Replacements in an antibody Fv against a Halorientalis halobacterial output domain-containing protein

Target sequence (possibly one domain of the protein): MEAHAPAKPVERISTRVIESIADARGVDPTELDVPLYWEIDLEALDKLCASDSDDLAVTFTYDGTTVTVQSDGHVDVGGSAEA

Starting Fv, numbered sequentially along its heavy (H:) and light (L:) chains: VH: QVQLPESGPRLVKPSETLSLTCSVSGETDPSARYLYTWIRQHPGKGLEWIGNIDRTGIPYYSPSLKTRLTISIDTSKNQFYLRLNSATAADTAVYYCARLSARYDYSLNKWLMDAVWGQGTTVTVSS VL: DIVMTQSPLSLPVTPGEPASISCRSSQSLLHSNGNTYLDWYLQKPGQSPQLLIYLASNRYSGVPDRFSGSGSGTYFTLKISRVEAEDVGVYYCMQSLRFPLTFGQGTKVEIK

Predicted structure:
Amino acid sequence: MEAHAPAKPVERISTRVIESIADARGVDPTELDVPLYWEIDLEALDKLCASDSDDLAVTFTYDGTTVTVQSDGHVDVGGSAEA
Amino acid sequence: QVQLPESGPRLVKPSETLSLTCSVSGETDPSARYLYTWIRQHPGKGLEWIGNIDRTGIPYYSPSLKTRLTISIDTSKNQFYLRLNSATAADTAVYYCARLSARYDYSLNKWLMDAVWGQGTTVTVSS
Amino acid sequence: DIVMTQSPLSLPVTPGEPASISCRSSQSLLHSNGNTYLDWYLQKPGQSPQLLIYLASNRYSGVPDRFSGSGSGTYFTLKISRVEAEDVGVYYCMQSLRFPLTFGQGTKVEIK
Repeated sequence: MEAHAPAKPVERISTRVIESIADARGVDPTELDVPLYWEIDLEALDKLCASDSDDLAVTFTYDGTTVTVQSDGHVDVGGSAEA
Repeated sequence: QVQLPESGPRLVKPSETLSLTCSVSGETDPSARYLYTWIRQHPGKGLEWIGNIDRTGIPYYSPSLKTRLTISIDTSKNQFYLRLNSATAADTAVYYCARLSARYDYSLNKWLMDAVWGQGTTVTVSS
Repeated sequence: DIVMTQSPLSLPVTPGEPASISCRSSQSLLHSNGNTYLDWYLQKPGQSPQLLIYLASNRYSGVPDRFSGSGSGTYFTLKISRVEAEDVGVYYCMQSLRFPLTFGQGTKVEIK
């Protein structure tokens, strides 16, 4: 019967990505010192969420970690790649 | 073609907020990635990065300033903003805005980068 | 923070002669994608900085071919093969591999 607590305002997928990476690393998003800017086009990801496509996934590497973003907005942060 | 005039008060009293606007003119390339950047230069000194923000609204701040610093963007107006709270004389500088950009060119198989700077505005923090 | 150290800090030159500026970073600027995130800027007297070289060795559009960048890892060089009077100003290296973005101290190039 528990009503869900209000979710955070619907966020851009770009915000979900940075928060998911930060959570996986146990840090605040502002402590991520590798620019996502070089790894992925965040504005393009936000536009992907606005599209009607349900079958697309984008995978990229952030500072040795694999990140997968699905067009439905699901973000999966994998394990670190070895140095 | 791309221009980035800075605007805002040139004189700020100590303890008040330094506020600047950068207006970005010119076309945005949908294949490019952009960082909307603030840099300052103290009298007779070198360049210091203050922070940046991308078009998704994610900001990054210099650690030395981040407790006083807010950078924001309004993509509908093509403007981005600097607020630096609790100004002191040490904040006296020329403030530049800049748009850093990068795109991958598949015909050249290489990254192409650009950086366009505003003309700069001098802000003096003084009683 | 990645510390950028330039040498020399002052470089008097004679027009027509070569000039060379070095930049050292406290950490490698090589990214796993193969790019080296080191840029060079020139700030001419009274002007905003302008991009000269990006990703260590790529000449920015419109920059004369007398300017060249080289280096990798932690050591980088900007060379001017034949200095012209219009080349005076302060040259900065900058790294964009990690936040905070950091600049070298600057090298002031002037006609002696």

Nothing here was measured, and all structures and outcomes are computed predictions.

1. Versus the starting design, which served as the first template, H:I58T/H:S101W was predicted to be a far weaker binder. H:Ile58 in CDR-H2 had rested against target Ile18, and H:Ser101 in CDR-H3 had made a backbone hydrogen bond to target Tyr37. The candidate could not be placed reliably, so lost hydrophobic contact and crowding by the tryptophan were only possible explanations.

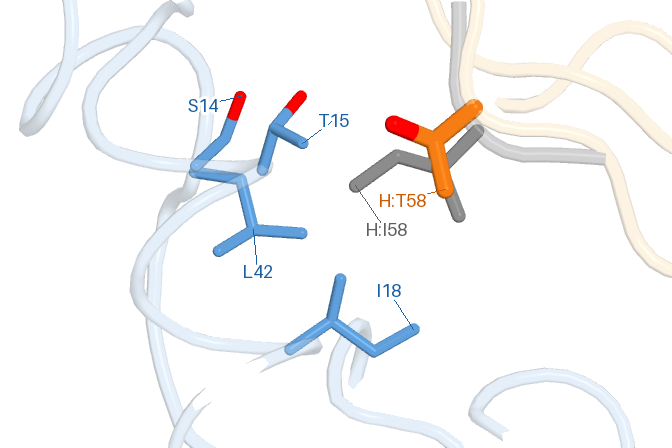
H:I58T laid onto the template's pose near target Ser14, Thr15, Ile18 and Leu42, with the old side chain gray, the new one orange and target residues blue. In every panel, a dashed line is a polar contact in that particular model; some don't hold up in repeat predictions, and the text doesn't count them.

2. With H:R33K/H:T56W, predicted binding came out far weaker than for the template. H:Arg33 in CDR-H1 had hydrogen-bonded to the backbone of target Tyr37 and lain against Tyr37, Ile40 and Asp41. H:Thr56 in CDR-H2 had nestled among target Ser14, Leu42 and Glu43, with a backbone hydrogen bond to Arg12. An indole may have been too large there, but no dependable pose emerged to show it.

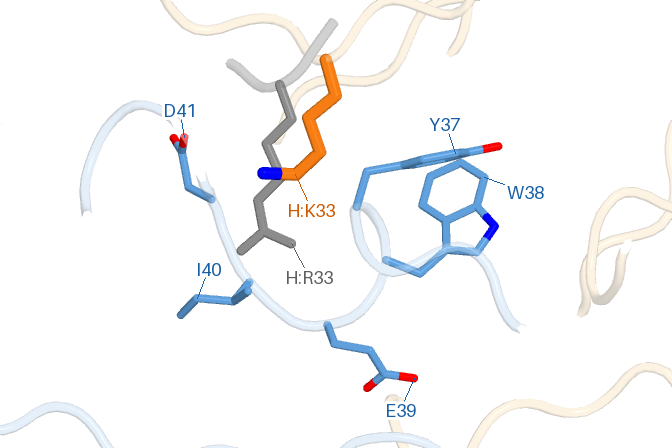
H:R33K beside target residues Tyr37 through Asp41.

3. Computed against the template, H:R33H/H:Y34I was negative for binding. Histidine lacks arginine's reach and is usually neutral, so it may not have sustained the contacts of H:Arg33. H:Tyr34 had only grazed target Tyr37, though it could have supported its own loop. The new pose was too uncertain to test either idea.

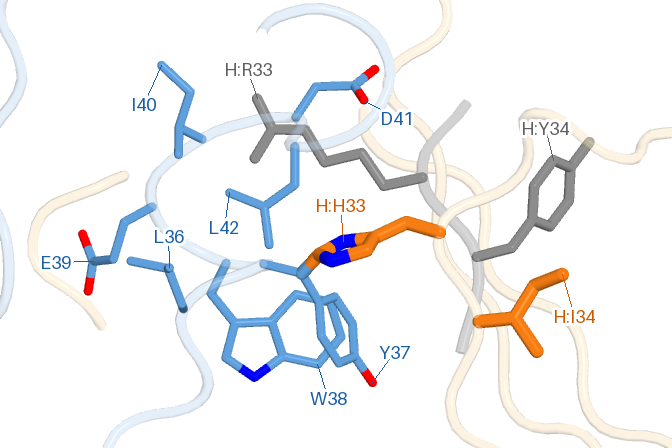
H:R33H/H:Y34I with target residues Leu36 through Leu42.

4. With H:R55K/H:A102W installed, the Fv was predicted to be an equivalent binder, and the template stayed. H:Lys55 kept the arginine's salt bridge to target Glu43 and added a backbone hydrogen bond to Arg12, while bringing like charges close. H:Trp102 still touched target Tyr37 and Trp38, but both CDR-H3 backbone hydrogen bonds to Tyr37 disappeared. New CDR-H2 contacts with target Pro29 and Thr30 perhaps offset the losses.

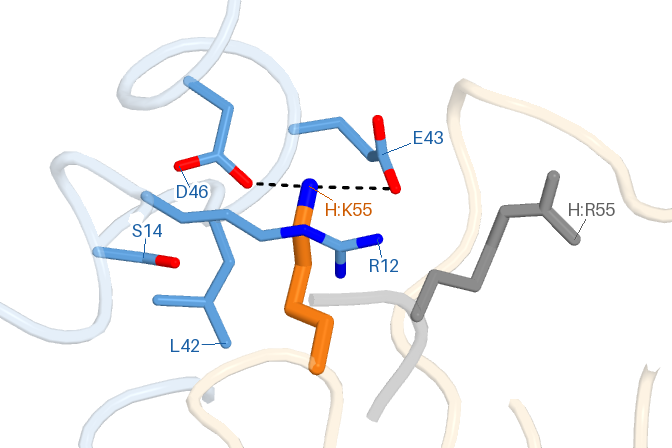
H:R55K near target Arg12, Glu43 and Asp46.

5. Versus the template, H:T56P/L:F99Y was modelled as an equally good binder and was not kept. Compact H:Pro56 preserved the backbone bond to target Arg12 and the packing against Leu42 and Glu43, though not Ser14. In CDR-L3, L:Tyr99 reproduced the phenylalanine's contacts with target Asp33 and Pro35, its hydroxyl finding no evident partner.

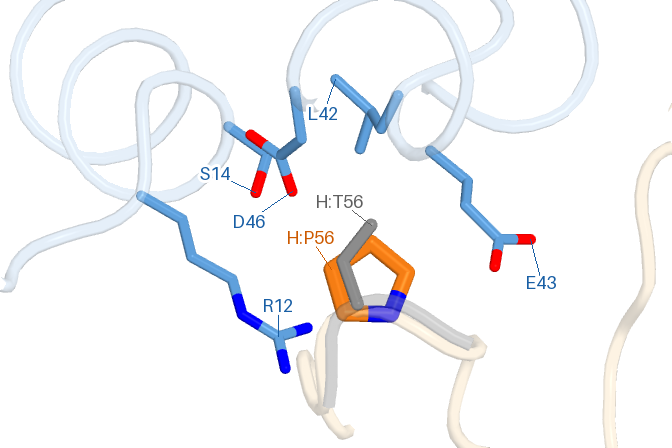
H:T56P among target Arg12, Ser14, Leu42 and Glu43.

6. With H:I58F/L:Y60A, predicted binding came out stronger, and this candidate became the template. H:Phe58 retained target Ile18 and also reached Pro29 and Thr30, while H:Ala102 let go of target Trp38. Position L:60 in CDR-L2 made no consistent contact before or after. Wider coverage by the aromatic ring was the natural inference, although neither replacement was tried alone.

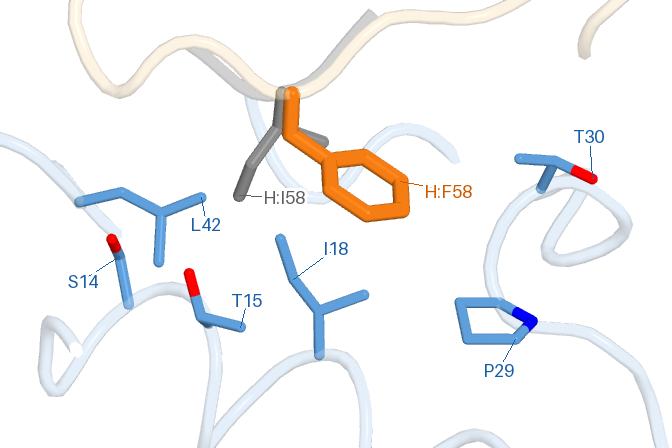
H:I58F with target Ile18, Pro29 and Thr30.

7. Computed against the new template, H:T56Y/H:S101A was strongly negative for binding. H:Tyr56 traded the backbone bond to target Arg12 for a hydrogen bond to the Glu43 backbone, and neighbouring H:Arg55 stopped packing against that glutamate. H:Ala101 gave up only a faint touch on target Tyr37. The large ring may have disturbed a site better suited to a compact residue.

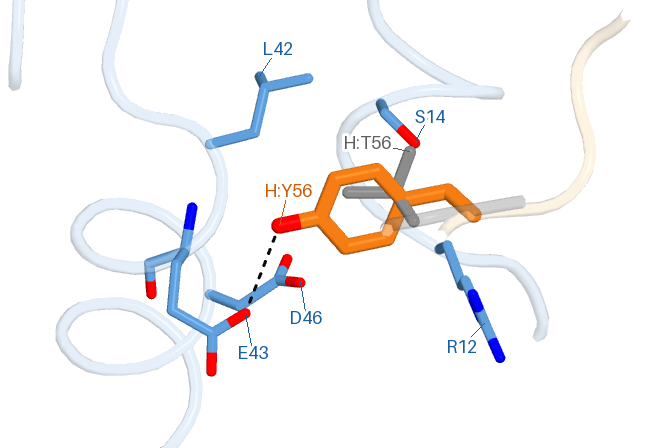
H:T56Y among target Arg12, Ser14, Leu42 and Glu43.

8. With H:P59A/L:H31K installed, the Fv was predicted to be a superior binder and became the template. In CDR-L1, L:His31 had hydrogen-bonded to target Glu39, whereas L:Lys31 formed salt bridges with target Asp33 and Asp63 and lay against Pro35, despite approaching Arg25. H:Ala59 lost a marginal contact with target Thr30. The pose shifted, bringing H:Arg33 and H:Leu35 onto target Trp38. Charge pairing plausibly helped, but removing the proline could also have let CDR-H2 adjust.

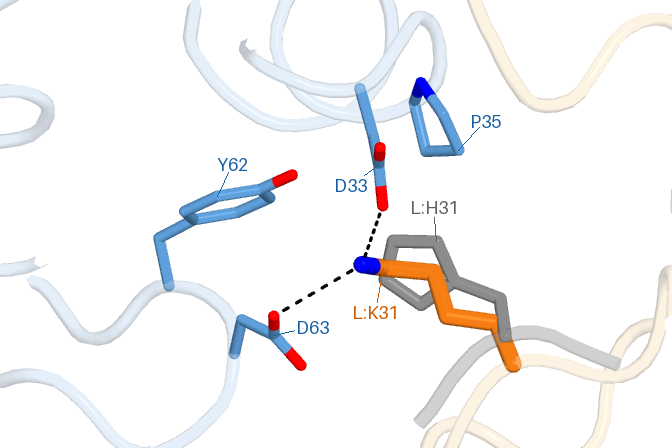
L:H31K near target Asp33, Pro35, Tyr62 and Asp63, with the old binder laid onto the new pose.

9. Versus that template, H:R33F/H:G57N was predicted to be much the weaker binder. H:Phe33 still touched target Tyr37 and Asp41, but could supply neither the salt bridge to Asp41 nor the hydrogen bond to the Trp38 backbone that arginine had by then acquired. Position H:57 only brushed target Arg12 either way. The pose moved again, and new light-chain contacts apparently did not compensate.

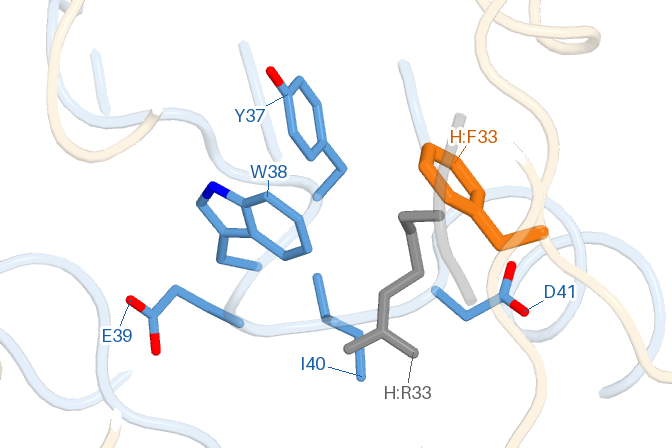
H:R33F beside target Tyr37, Trp38 and Asp41.

10. With L:S96I/L:F99S, modelled binding came out far weaker than for the template. L:Ile96 reached target Trp38, where serine had merely skimmed Val34 and Pro35. However, L:Ser99 lost the ring's packing against target Val34 and Tyr37, and H:Phe58 shed contacts too. Together with the earlier tolerance of tyrosine, this suggested a preference for an aromatic residue at L:99.

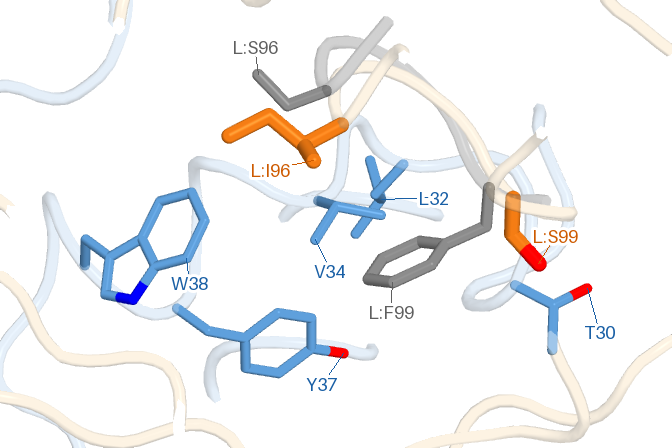
L:S96I/L:F99S with target Val34, Tyr37 and Trp38.

11. Computed against the template, H:Y60I/L:S96G was positive for binding, and both replacements were carried forward. H:Ile60 in CDR-H2 kept contact with target Thr30 but lost the tyrosine's hydrogen bonds to target Tyr37 and the Pro29 backbone. L:Gly96 remained at the fringe of target Val34 and Pro35. Contacts were lost rather than gained, so they did not explain the result.

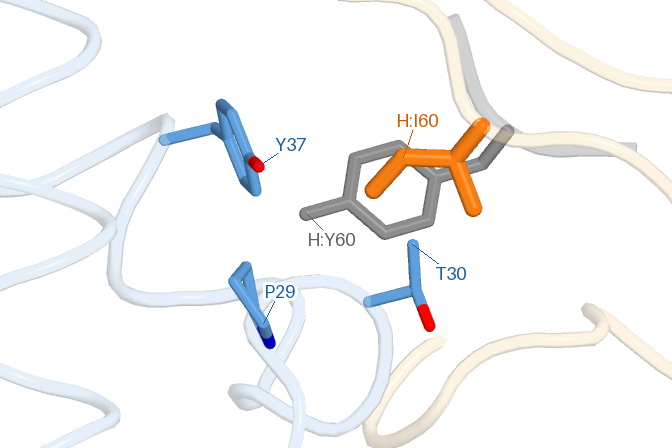
H:Y60I near target Pro29, Thr30 and Tyr37.

12. With H:L35E/H:T56S installed, the Fv was expected to be a far inferior binder to the template. H:Leu35 had sat against target Tyr37 and Trp38, an aromatic patch where burying a carboxylate would probably be costly. Serine also removed the methyl group of H:Thr56 beside target Ser14, Leu42 and Glu43. With no trustworthy pose, the cause stayed unresolved.

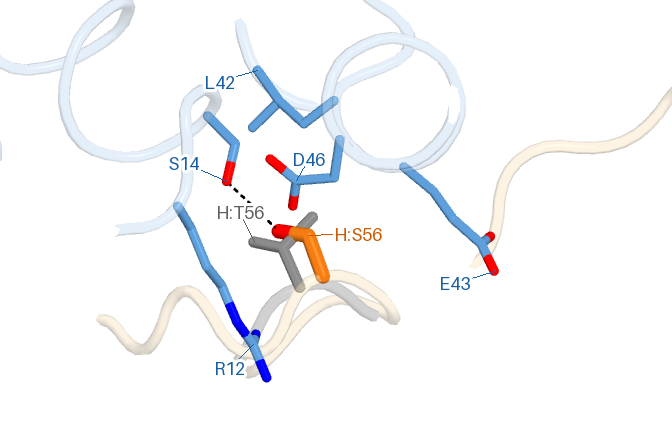
H:T56S among target Arg12, Ser14, Leu42 and Glu43.

13. Versus the template, H:F58W/L:F99Y was predicted to bind about equally well and was set aside. H:Trp58 kept target Ile18 and Tyr37, added Thr15 and Pro29, and hydrogen-bonded to Tyr37, while H:Asp54 lost its contact with that ring. L:Tyr99 again matched phenylalanine. There seemed to be room for larger aromatics, without a net benefit.

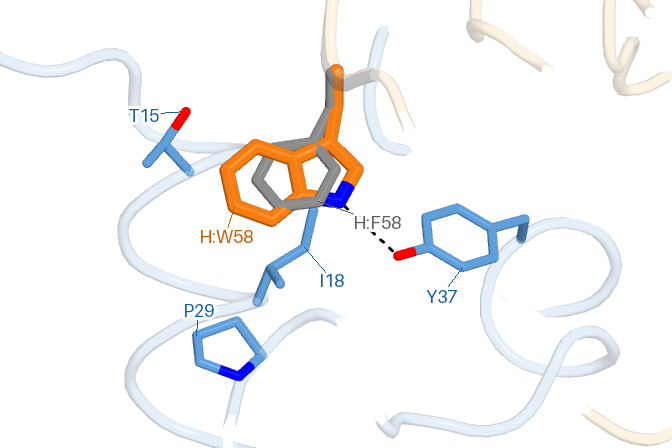
H:F58W with target Thr15, Ile18, Pro29 and Tyr37.

14. With H:S101P/L:K31L, predicted binding came out far weaker than for the template. Leucine could not replace the salt bridges from L:Lys31 to target Asp33 and Asp63. H:Ser101 had scarcely met target Trp38, but proline might have distorted CDR-H3. Both explanations remained inferences, since the model found no convincing placement.

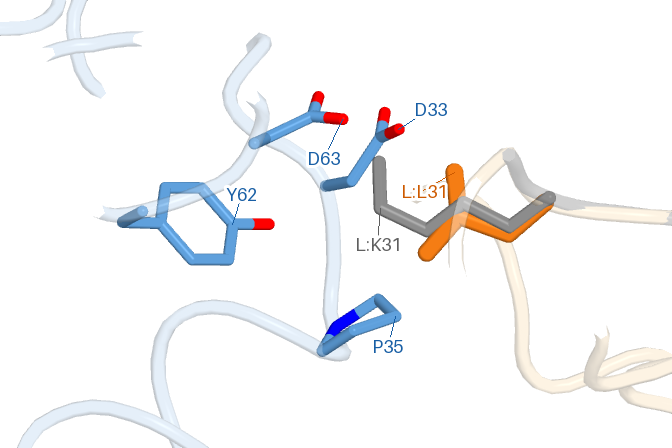
L:K31L laid onto the template's pose near target Asp33, Pro35, Tyr62 and Asp63.

15. Computed against the template, H:R55Y/H:T56K was strongly negative for binding. H:Tyr55 gained hydrogen bonds, including to target Ser14 and Asp46, but forfeited the Glu43 salt bridge. H:Lys56 lost the backbone bond to target Arg12 and the packing against Leu42 and Glu43. Farther away, L:Lys31 lost its bridge to target Asp33. The new hydrogen bonds apparently could not make up for this.

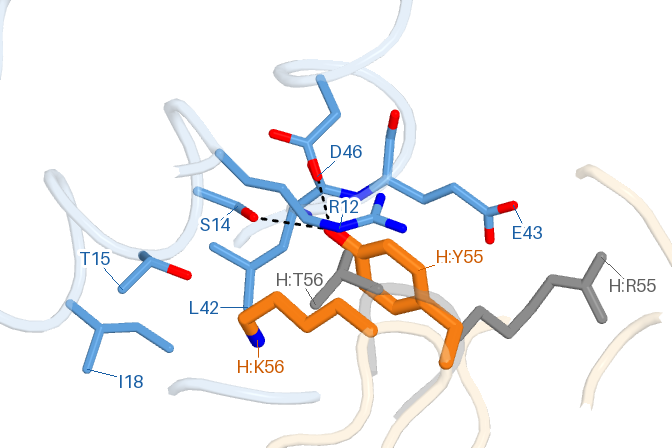
H:R55Y/H:T56K near target Arg12, Ser14, Leu42, Glu43 and Asp46.

16. With H:W111Y/L:R98E installed, the Fv was predicted to be a much poorer binder than the template. H:Trp111 in CDR-H3 had leaned on target Trp38 and Glu39, whereas the smaller tyrosine held no lasting contact. L:Glu98 turned a salt bridge with target Asp33 into a close pair of negative charges. Either change could have accounted for the drop.

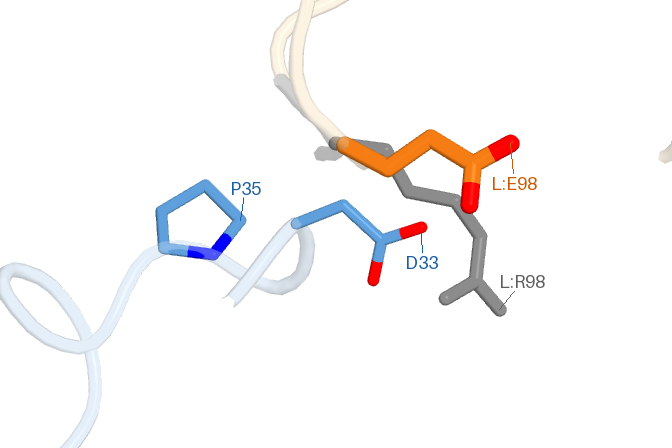
L:R98E near target Asp33 and Pro35, with the old binder laid onto the new pose.

The best design overall was candidate 11, carrying H:I58F/H:P59A/H:Y60I/L:H31K/L:Y60A/L:S96G. It had a confidently modelled interface and was predicted to bind far better than the start.

Final Fv: VH: QVQLPESGPRLVKPSETLSLTCSVSGETDPSARYLYTWIRQHPGKGLEWIGNIDRTGFAIYSPSLKTRLTISIDTSKNQFYLRLNSATAADTAVYYCARLSARYDYSLNKWLMDAVWGQGTTVTVSS VL: DIVMTQSPLSLPVTPGEPASISCRSSQSLLKSNGNTYLDWYLQKPGQSPQLLIYLASNRASGVPDRFSGSGSGTYFTLKISRVEAEDVGVYYCMQGLRFPLTFGQGTKVEIK

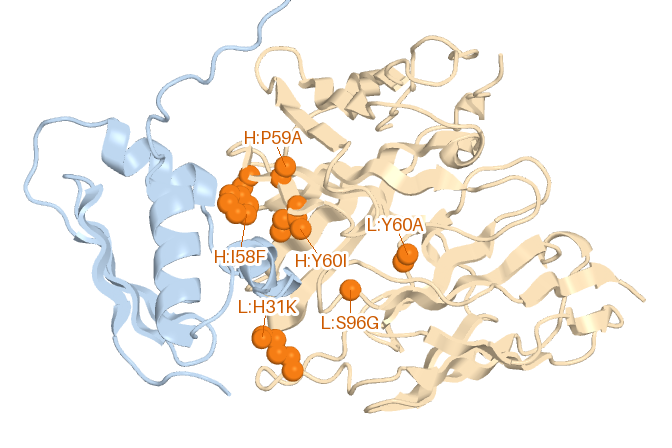
The whole final complex, with the target pale blue, the binder pale orange and side chains that differ from the start as orange spheres.

For this target, the predictions favored a hydrophobic core flanked by positive charges. Target Tyr37 and Trp38 formed the centre, met by H:Leu35, with H:Leu100, H:Ala102, H:Trp111 and H:Met113 gathered around Trp38. Aromatic side chains suited H:58 (Phe or Trp, against target Ile18 and Tyr37) and L:99 (Phe or Tyr, against target Val34 and Tyr37). Basic residues paired with the target's acids: H:Arg33 with Asp41, Arg or Lys at H:55 with Glu43, L:Lys31 with Asp33 and Asp63, and L:Arg98 with Asp33. At H:56, Thr or Pro fitted and kept the backbone bond to target Arg12.

The predictions disfavored candidates that removed or reversed those charges, replaced H:Arg33 even with lysine, put an acid at H:35, or shrank L:Phe99 or H:Trp111. Bulky or long residues at H:56 also appeared only in poorer candidates, as did serine there and every replacement of H:Ser101. Because all replacements came in pairs, these single-position preferences remain inferences.